The target is an MBL fold metallo-hydrolase from the Terrabacteria group.

Target sequence: MNLHHLTVGLLHVNCFLLIDPESREAWLIDPGGNANDILQLVQDAHAHLTRIINTHAHFDHVLAAPDIKKATGAAFHLHRAEQPVLDFAPQAVKSWLGWEWGPSPNVDVYLEHGDLLSLGKESLEVRHVPGHSPGSVIYVDHKGRQAWVGDTLFCGGIGRTDLPGGNQQQLLQAIGEQILSLPDDYILYPGHGPFTTVGEERRTNPFISPDLWVG

Starting binder: MTEEQIDRLFLYKRFMQAGDELNKLMKNIDPDDEEKIEEAKEKYEKKNEELKEEFRELVKDDDGPDYFDLR

Structure prediction before any mutation:
């Protein structure tokens, strides 16, 4: 599986393009902006984009999704619990940016905890990690020993929990159960900022205490 | 962009940056120093509430429910 990375949008969201090298089938994670740059990357990679798989639906992670869907026909995937966040995104954009953006993309496939998504010879396990938002998910590639974690766990931090639908205790518990349960060498790709590993965050993240991962 | 849109974008960036500032403060605090940890959290919460009040004023004339629905 080939991995491409773009930093997109006003808040510098990490957007990822995953490509099966044999079939050229591709999946897009969190198209937060710069739709033309994303489409150019898809074209330059000779990729056939079939899915948009979002970690969550805060607007800075979805702004380009309608344009990408229209241009490629890719199916938009989201956890069902994130639907209220997606529904509110046009209002959030209007409130925070003063832009008229919308409608939000329709969800073509609702994801659930424990789902397995197959891309060529690799599978992504979907894990529900709520607390930054109600329907945040991560995608875990066990063969590649890596995970896309959205805005749940960052290098040296965690996602904020004071936005509507947020819950700090819920997030800390879900990080412990679903992310810190992974082996230390797994690479973590957050929605913002530098990449990290499970082991690095276990050792140095100031929001992660020994009590969180007692198990 | 209009001046209003610029003001909104500036406030949005400041609001999102407040979380980054807490993360940076926490990196420099001994994890066993509970007093300094609580001081950092209180400073963040105070700044965050000031930014939410600024946001409420900025969007007071908008149609529909506000982003926080905290009224």
């Amino acid at each position: 599986m080939n991995l491409h990375h773009l930093t997109v949008g006003l808040l510098h969201v990490n957007c990822f393009l995953l490509i099966d090298p044999e079939s050229r089938e591709a999946w897009l994670i969190d198209p937060g902006g710069n739709a033309n740059d994303i489409l150019q990357l898809v074209q330059d990679a000779h990729a056939h984009l079939t899915r948009i798989i979002n970690t969550h639906a805060h607007f800075d992670h979805v702004l380009a999704a309608p344009d990408i869907k229209k241009a490629t026909g890719a199916a938009f995937h989201l956890h069902r619990a994130e639907q209220p966040v997606l529904d509110f995104a046009p209002q959030a954009v209007k409130s925070w940016l003063g832009w008229e953006w919308g409608p939000s993309p329709n969800v073509d496939v609702y994801l659930e905890h424990g789902d397995l998504l197959s891309l060529g010879k690799e599978s992504l396990e979907v894990r529900h990690v709520p607390g930054h938002s109600p329907g945040s998910v991560i995608y875990v590639d066990h063969k590649g020993r890596q995970a896309w974690v959205g805005d749940t766990l960052f290098c040296g931090g965690i996602g904020r929990t004071d936005l509507p639908g947020g819950n700090q205790q819920q997030l800390l518990q879900a990080i412990g159960e679903q992310i810190l349960s992974l082996p230390d060498d797994y690479i973590l790709y957050p929605g913002h900022g530098p990449f990290t590993t499970v082991g690095e965050e276990r050792r140095t993240n100031p929001f992660i205490s020994p009590d969180l991962w007692v198990g | 962009m209009t001046e209003e849109q610029i003001d909104r974008l500036f406030l949005y960036k400041r609001f999102m940056q407040a979380g980054d500032e807490l993360n940076k403060l926490m990196k420099n605090i001994d994890p066993d120093d509970e007093e300094k940890i609580e001081e950092a959290k209180e400073k963040y919460e105070k700044k965050n509430e000031e930014l939410k009040e600024e946001f409420r004023e900025l969007v007071k004339d908008d149609d529909g429910p506000d982003y926080f629905d905290l009224r």

Every structure here is computed, and each mutation's effect is inferred from the predicted interface rather than measured.

Q: Can I order Y to L at position 12 and K to F at 13 without losing binding? The binder's Y12 lies against target L11, F59, W96 and L97, while K13 only grazes L10.

A: Yes, predicted binding improves, and both mutations carry forward. L12 keeps target L11 and W96, and F13 finds no lasting partner. A compact hydrophobic side chain may suit this greasy patch better than tyrosine, though the two changes can't be separated.

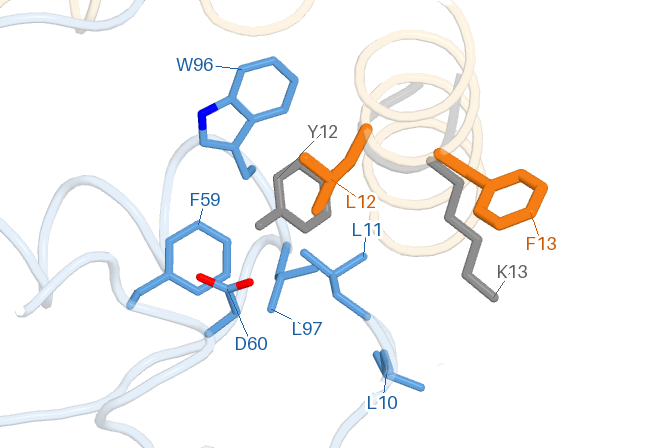
Y to L at 12 and K to F at 13, with old side chains gray, new ones orange, and target residues including L10, L11 and W96 blue. Each close-up shows one of several predicted models, with close polar atoms joined by dashes; the description keeps to bonds found in a majority of the models.

Q: Any binding penalty from F to S at position 15 with L to Q at 70? F15 touches target W96, R160 and L163, and its backbone hydrogen-bonds to R160. L70 rests on target F88 and P164.

A: Yes, a large predicted penalty. The binder no longer settles into a reliable placement, so there are no new contacts to read. Both mutations remove hydrophobic surface, a plausible cause.

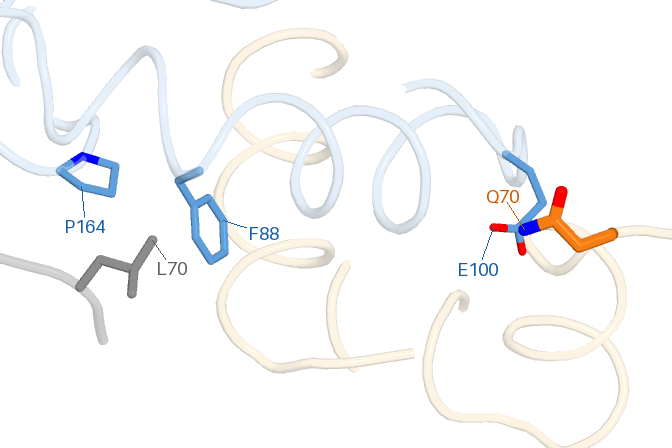
L to Q at 70, overlaid on the earlier pose near target F88 and P164.

Q: Which way does affinity move with F to Y at position 55 and Y to W at 67? F55 sits against target S95 and W96, and Y67 against F88, A92, W96 and P164.

A: Downward, in the prediction. Y55 adds a hydrogen bond to target S95, and W67 trades A92 for L163. The contacts show no obvious flaw, though the larger side chains may fit less comfortably.

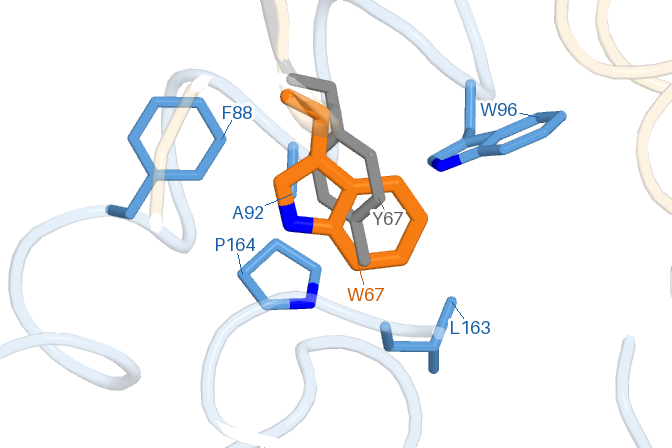
Y to W at 67, beside target F88, W96, L163 and P164.

Q: Is it safe to order G to H at position 19 with Y to V at 67? G19 has no regular partner, while Y67 touches target F88, A92, W96 and P164.

A: Yes, binding should improve, and this becomes the best design so far. H19 reaches target G159 and R160, and V67 keeps F88 and W96. Binder Y44 gains a hydrogen bond to target D162 as binder K52 loses its salt bridge there. Histidine may fill a gap that glycine left open, though valine could contribute too.

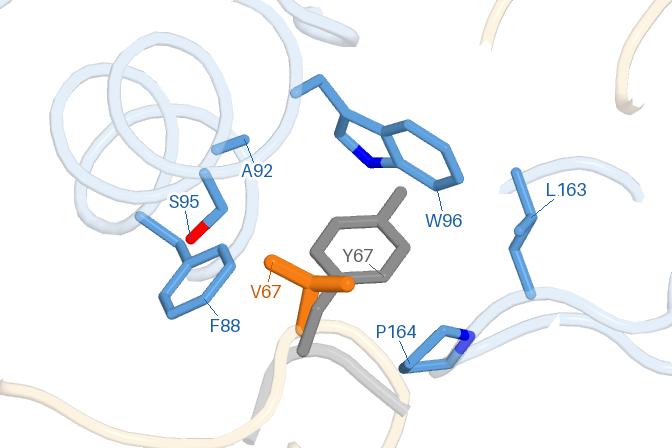
Y to V at 67, near target F88, A92, W96 and P164.

Q: Is there a cost to L to Q at position 70 with R to N at 71? L70 contacts target F88 and P164, and R71 has no consistent contact.

A: None is predicted, and no bonus either, so neither mutation is kept. Q70 touches the same residues, and N71 stays uninvolved. This tolerance for glutamine suggests that serine at 15 was the main problem in the earlier pairing.

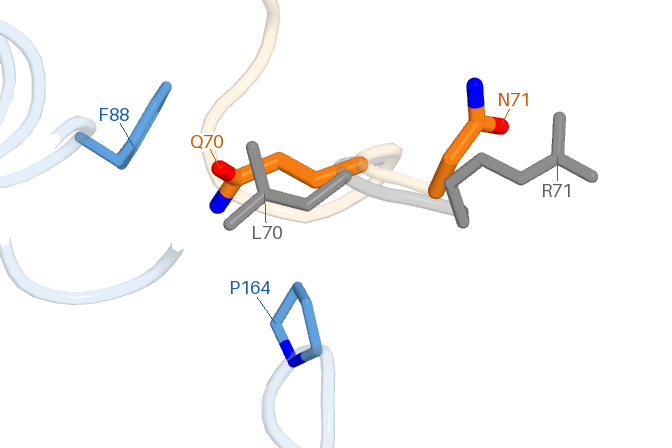
L to Q at 70 and R to N at 71, with target F88 and P164.

Q: In which direction do H to N at position 19 and K to L at 41 shift affinity? H19 lies on target G159 and R160, while K41 just brushes Q168.

A: Predicted affinity falls sharply. N19 hardly reaches target R160, and L41 meets F207. Binder Y44 loses its hydrogen bonds to target R160 and D162, although K52 regains its salt bridge. Asparagine may be too small to do the ring's job.

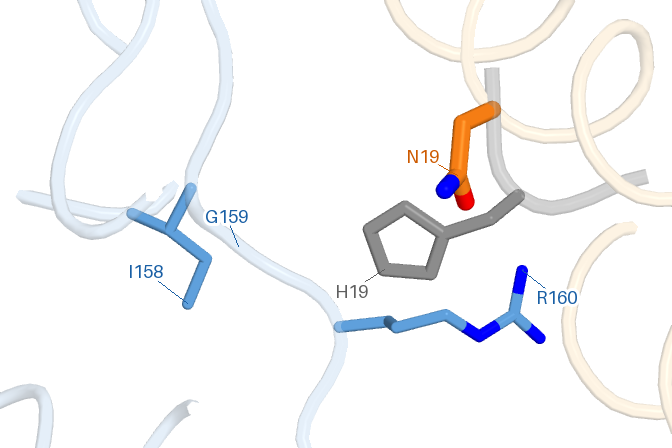
H to N at 19, next to target I158, G159 and R160.

Q: Can I order L to P at position 9 and D to G at 62 without worry? L9, in the first helix, touches target L10. D62, in a loop, skims target K94 and S95.

A: No, binding likely drops steeply, and no dependable bound structure emerges. Proline lacks the backbone NH that a helix needs, making it the likelier culprit, though glycine could also loosen the loop.

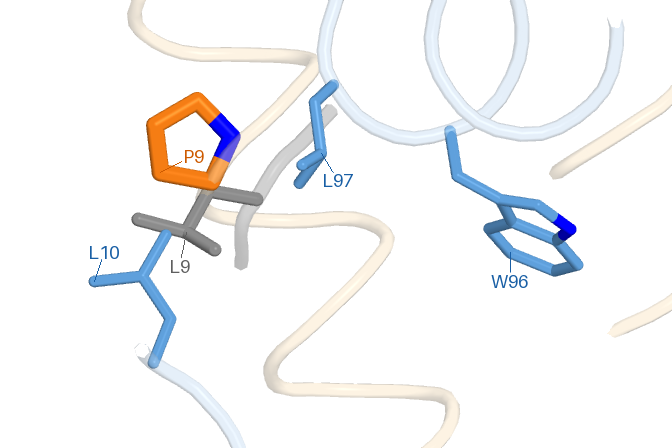
L to P at 9, overlaid on the earlier pose near target L10, W96 and L97.

Q: Any penalty from R to T at position 8 with Y to H at 44? R8 hydrogen-bonds to the backbone of target K94 and S95 and lies across W96 and L97. Y44 hydrogen-bonds to target R160 and D162.

A: Yes, a predicted penalty. T8 manages a hydrogen bond to the target's W96 backbone, while H44 has no stable contact. Binder H19 picks up bonds to the target backbone, but F15 slips off target W96. Both replacements probably lack the necessary reach.

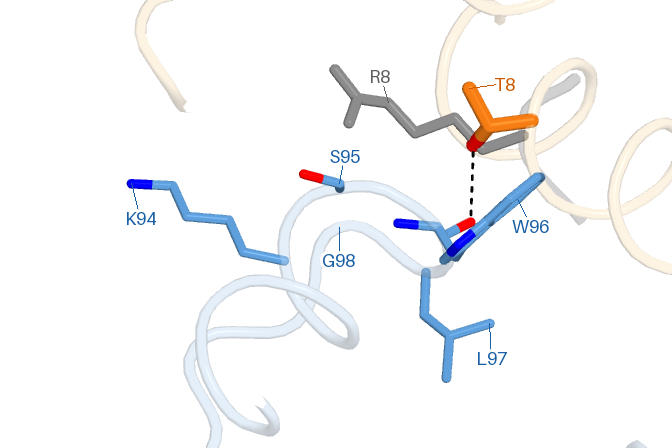
R to T at 8, alongside target K94, S95, W96 and L97.

Q: Where does affinity go with L to S at position 12 and N to A at 23? L12 contacts target L11 and W96. N23 rests on target G157 and F207 and hydrogen-bonds to the I158 backbone.

A: Far downward, as modelled. Both new side chains only graze the target, and binder F15 loses target L163 and its backbone bond to R160. Shrinking both residues probably leaves the first helix poorly seated.

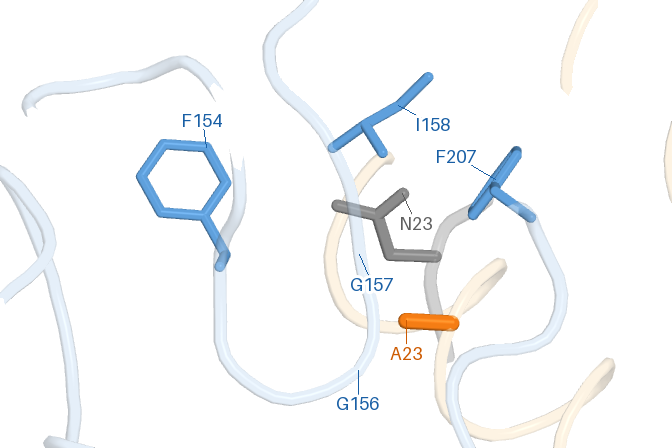
N to A at 23, near target G156, G157, I158 and F207.

Q: Can I safely order R to P at position 8 and F to M at 13? R8 grips the target's K94 to L97 stretch, and F13 now touches target L11.

A: No, a large loss is expected. M13 keeps target L11, but P8 makes only glancing contact with S95 and W96, and binder Q5 lets go of target G98. Proline cannot donate arginine's hydrogen bonds and may distort the helix.

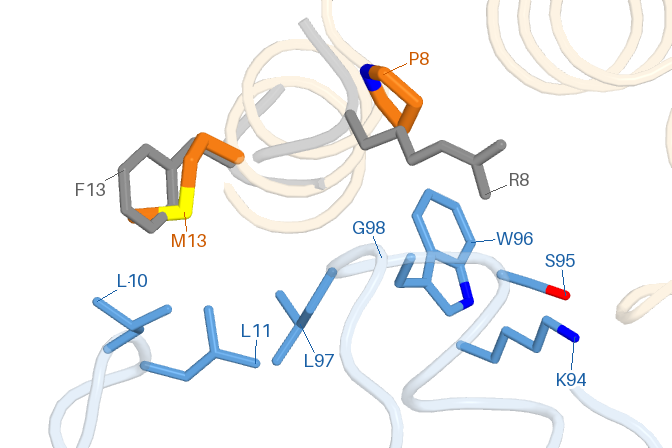
R to P at 8 and F to M at 13, with target L11, S95, W96 and G98.

Q: Does binding pay a price for R to F at position 8 and Y to D at 44? R8 hydrogen-bonds to the target backbone at K94 and S95, and Y44 to target R160 and D162.

A: Yes, a heavy predicted price, with no trustworthy placement for the binder. Phenylalanine's side chain offers no hydrogen bonds, and aspartate is short and might be repelled by target D162. Either could be responsible.

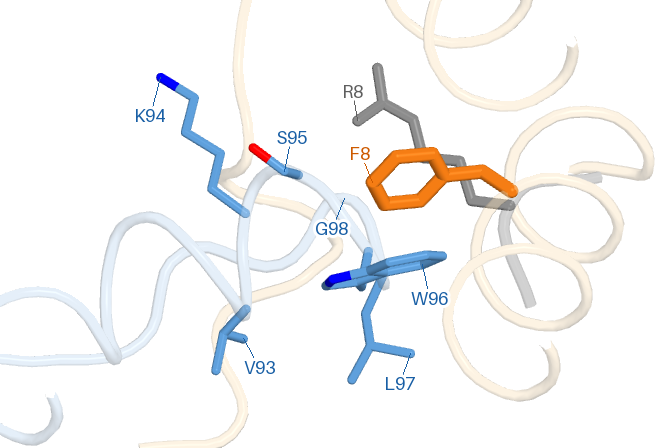
R to F at 8, overlaid on the earlier pose near target K94, S95, W96 and L97.

Q: Which way do M to L at position 26 and V to N at 67 push affinity? M26 lies on target P206 and F207, and V67 on F88 and W96.

A: Strongly downward, by prediction. L26 keeps both partners, while N67 holds target F88 but loses W96. A polar amide is probably a poor match for those aromatic rings, though leucine may share the blame.

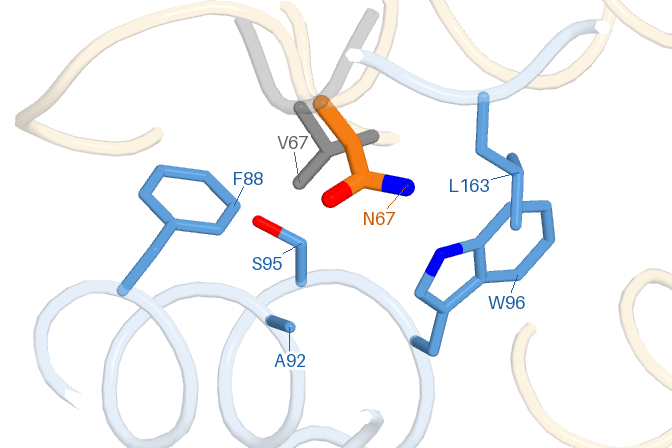
V to N at 67, beside target F88 and W96.

Q: Can I order L to V at position 12 with F to L at 68 and keep binding? L12 touches target L11 and W96, and F68 also leans on W96.

A: No, predicted binding drops a long way. Both replacements still reach target W96, but V12 loses L11, and binder Y44 loses its bond to target D162. These smaller side chains may cover the hydrophobic patch too thinly.

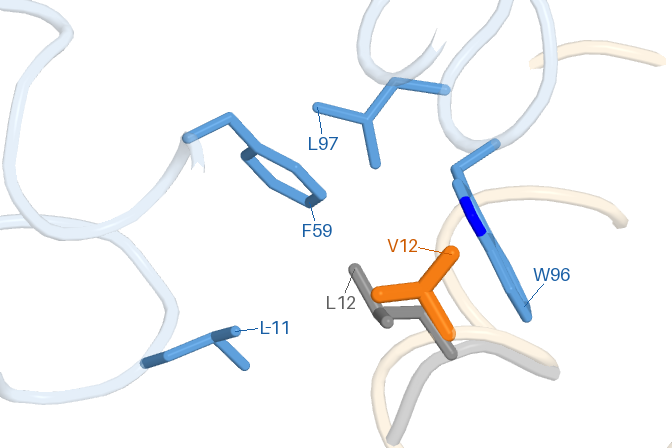
L to V at 12, near target L11, F59, W96 and L97.

Q: Any penalty from Q to T at position 5 with L to I at 12? Q5 hydrogen-bonds to the backbone of target G98, and L12 sits against target L11 and W96.

A: Yes, a severe one in the prediction. T5 bonds to the target's L97 backbone instead and touches W99. I12 keeps leucine's partners, yet binder F15 loses target R160 and L163. Both new side chains branch close to the backbone, which may shift how the helix sits.

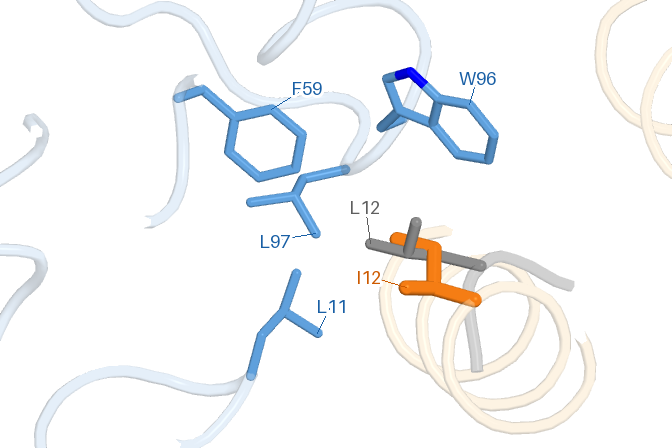
L to I at 12, facing target L11, F59, W96 and L97.

Q: How does affinity respond to L to Y at position 9 and F to W at 68? L9 contacts target L10, and F68 contacts target W96.

A: It likely falls. Y9 stays on target L10 and W68 extends to L163 and P164, while binder F13 loses target L11. The contacts don't clearly explain the decline.

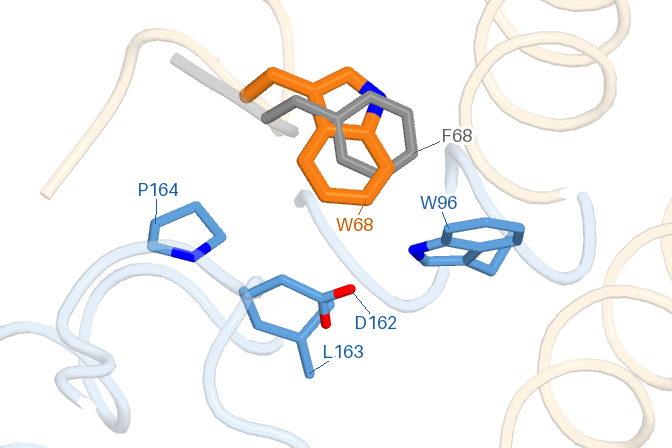
F to W at 68, with target W96, L163 and P164.

Q: Can I order L to I at position 9 and L to Q at 12 without concern? L9 rests on target L10, and L12 on target L11 and W96.

A: No, binding is predicted to suffer badly. Both replacements keep those partners, but binder F15 again parts from target R160 and L163. Glutamine brings a polar group into a hydrophobic patch, which may unsettle the neighboring turn of the helix.

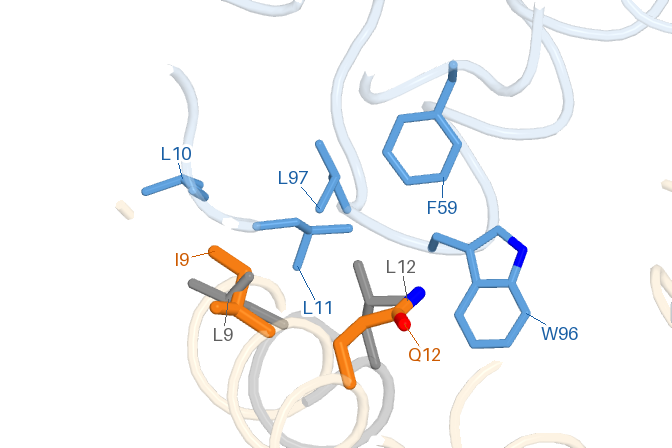
L to Q at 12 and L to I at 9, near target L10, L11 and W96.

Q: Is there a binding cost to M to W at position 26 with N to K at 48? M26 touches target P206 and F207, and N48 hydrogen-bonds to target R160 and D162.

A: Yes, a large computed cost. W26 keeps methionine's partners, and K48 forms a salt bridge with target D162. However, binder positions 44 and 48 both lose their bonds to target R160. Lysine may suit the acid while repelling the nearby arginine, though tryptophan's bulk could also matter.

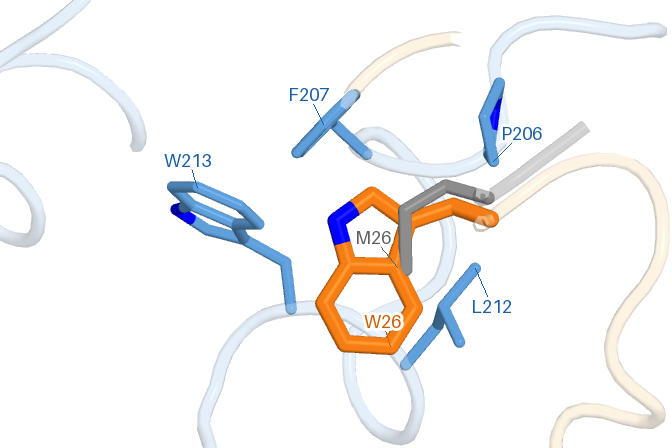
M to W at 26, against target P206 and F207.

Q: In which direction do F to H at position 55 and P to V at 65 move affinity? F55 lies against target S95 and W96, and P65 touches target Q91.

A: Upward, in the prediction, and both are kept. H55 retains those partners and hydrogen-bonds to target S95, including its backbone. V65 adds target F88. Tyrosine at 55 also bonded to S95 in a candidate that fared worse, so any benefit may depend on histidine's compact ring and backbone bond, or come from valine.

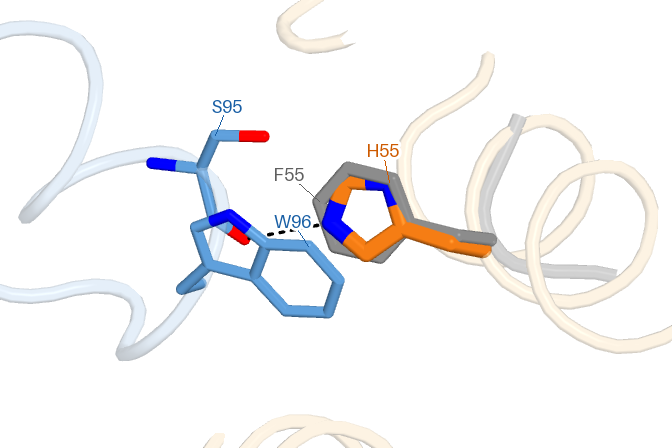
F to H at 55, beside target S95 and W96.

That candidate is the best overall, with a confidently modelled interface and far better predicted binding than the start. It carries L12, F13, H19, H55, V65 and V67.

Final binder: MTEEQIDRLFLLFRFMQAHDELNKLMKNIDPDDEEKIEEAKEKYEKKNEELKEEHRELVKDDDGVDVFDLR

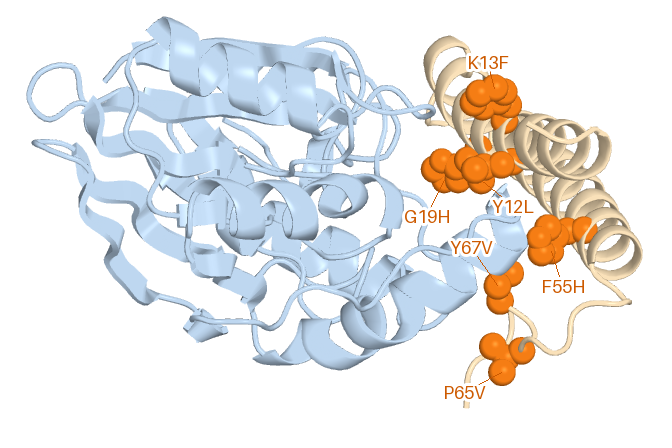
The final complex, with the target pale blue, the binder pale orange and the mutated side chains as orange spheres.

So what does this target want? Mutations came in pairs, so individual preferences are inferences. The predictions favor hydrophobic cover for target L11, F88 and W96, supplied by the binder's L12, F15, V67 and F68. Shape seems to matter, since even valine and isoleucine at 12 appear in much poorer candidates.

They also favor polar side chains with the right reach. Binder Q5 and R8 bond to the target backbone around K94 to G98, N23 to that of I158, and H55 to S95. Binder Y44 and N48 engage both target R160 and D162, with H19 resting on R160. Binder M26 covers target P206 and F207, while positions 70 and 71 look forgiving.

The predictions argue against proline in the first helix, small or polar replacements at 12 and 15, asparagine at 19 or 67, shorter residues at 8 and 44, and tryptophan at 26, 67 or 68. They give no reason to chase a salt bridge to target D162 at the expense of the hydrogen bonds around R160.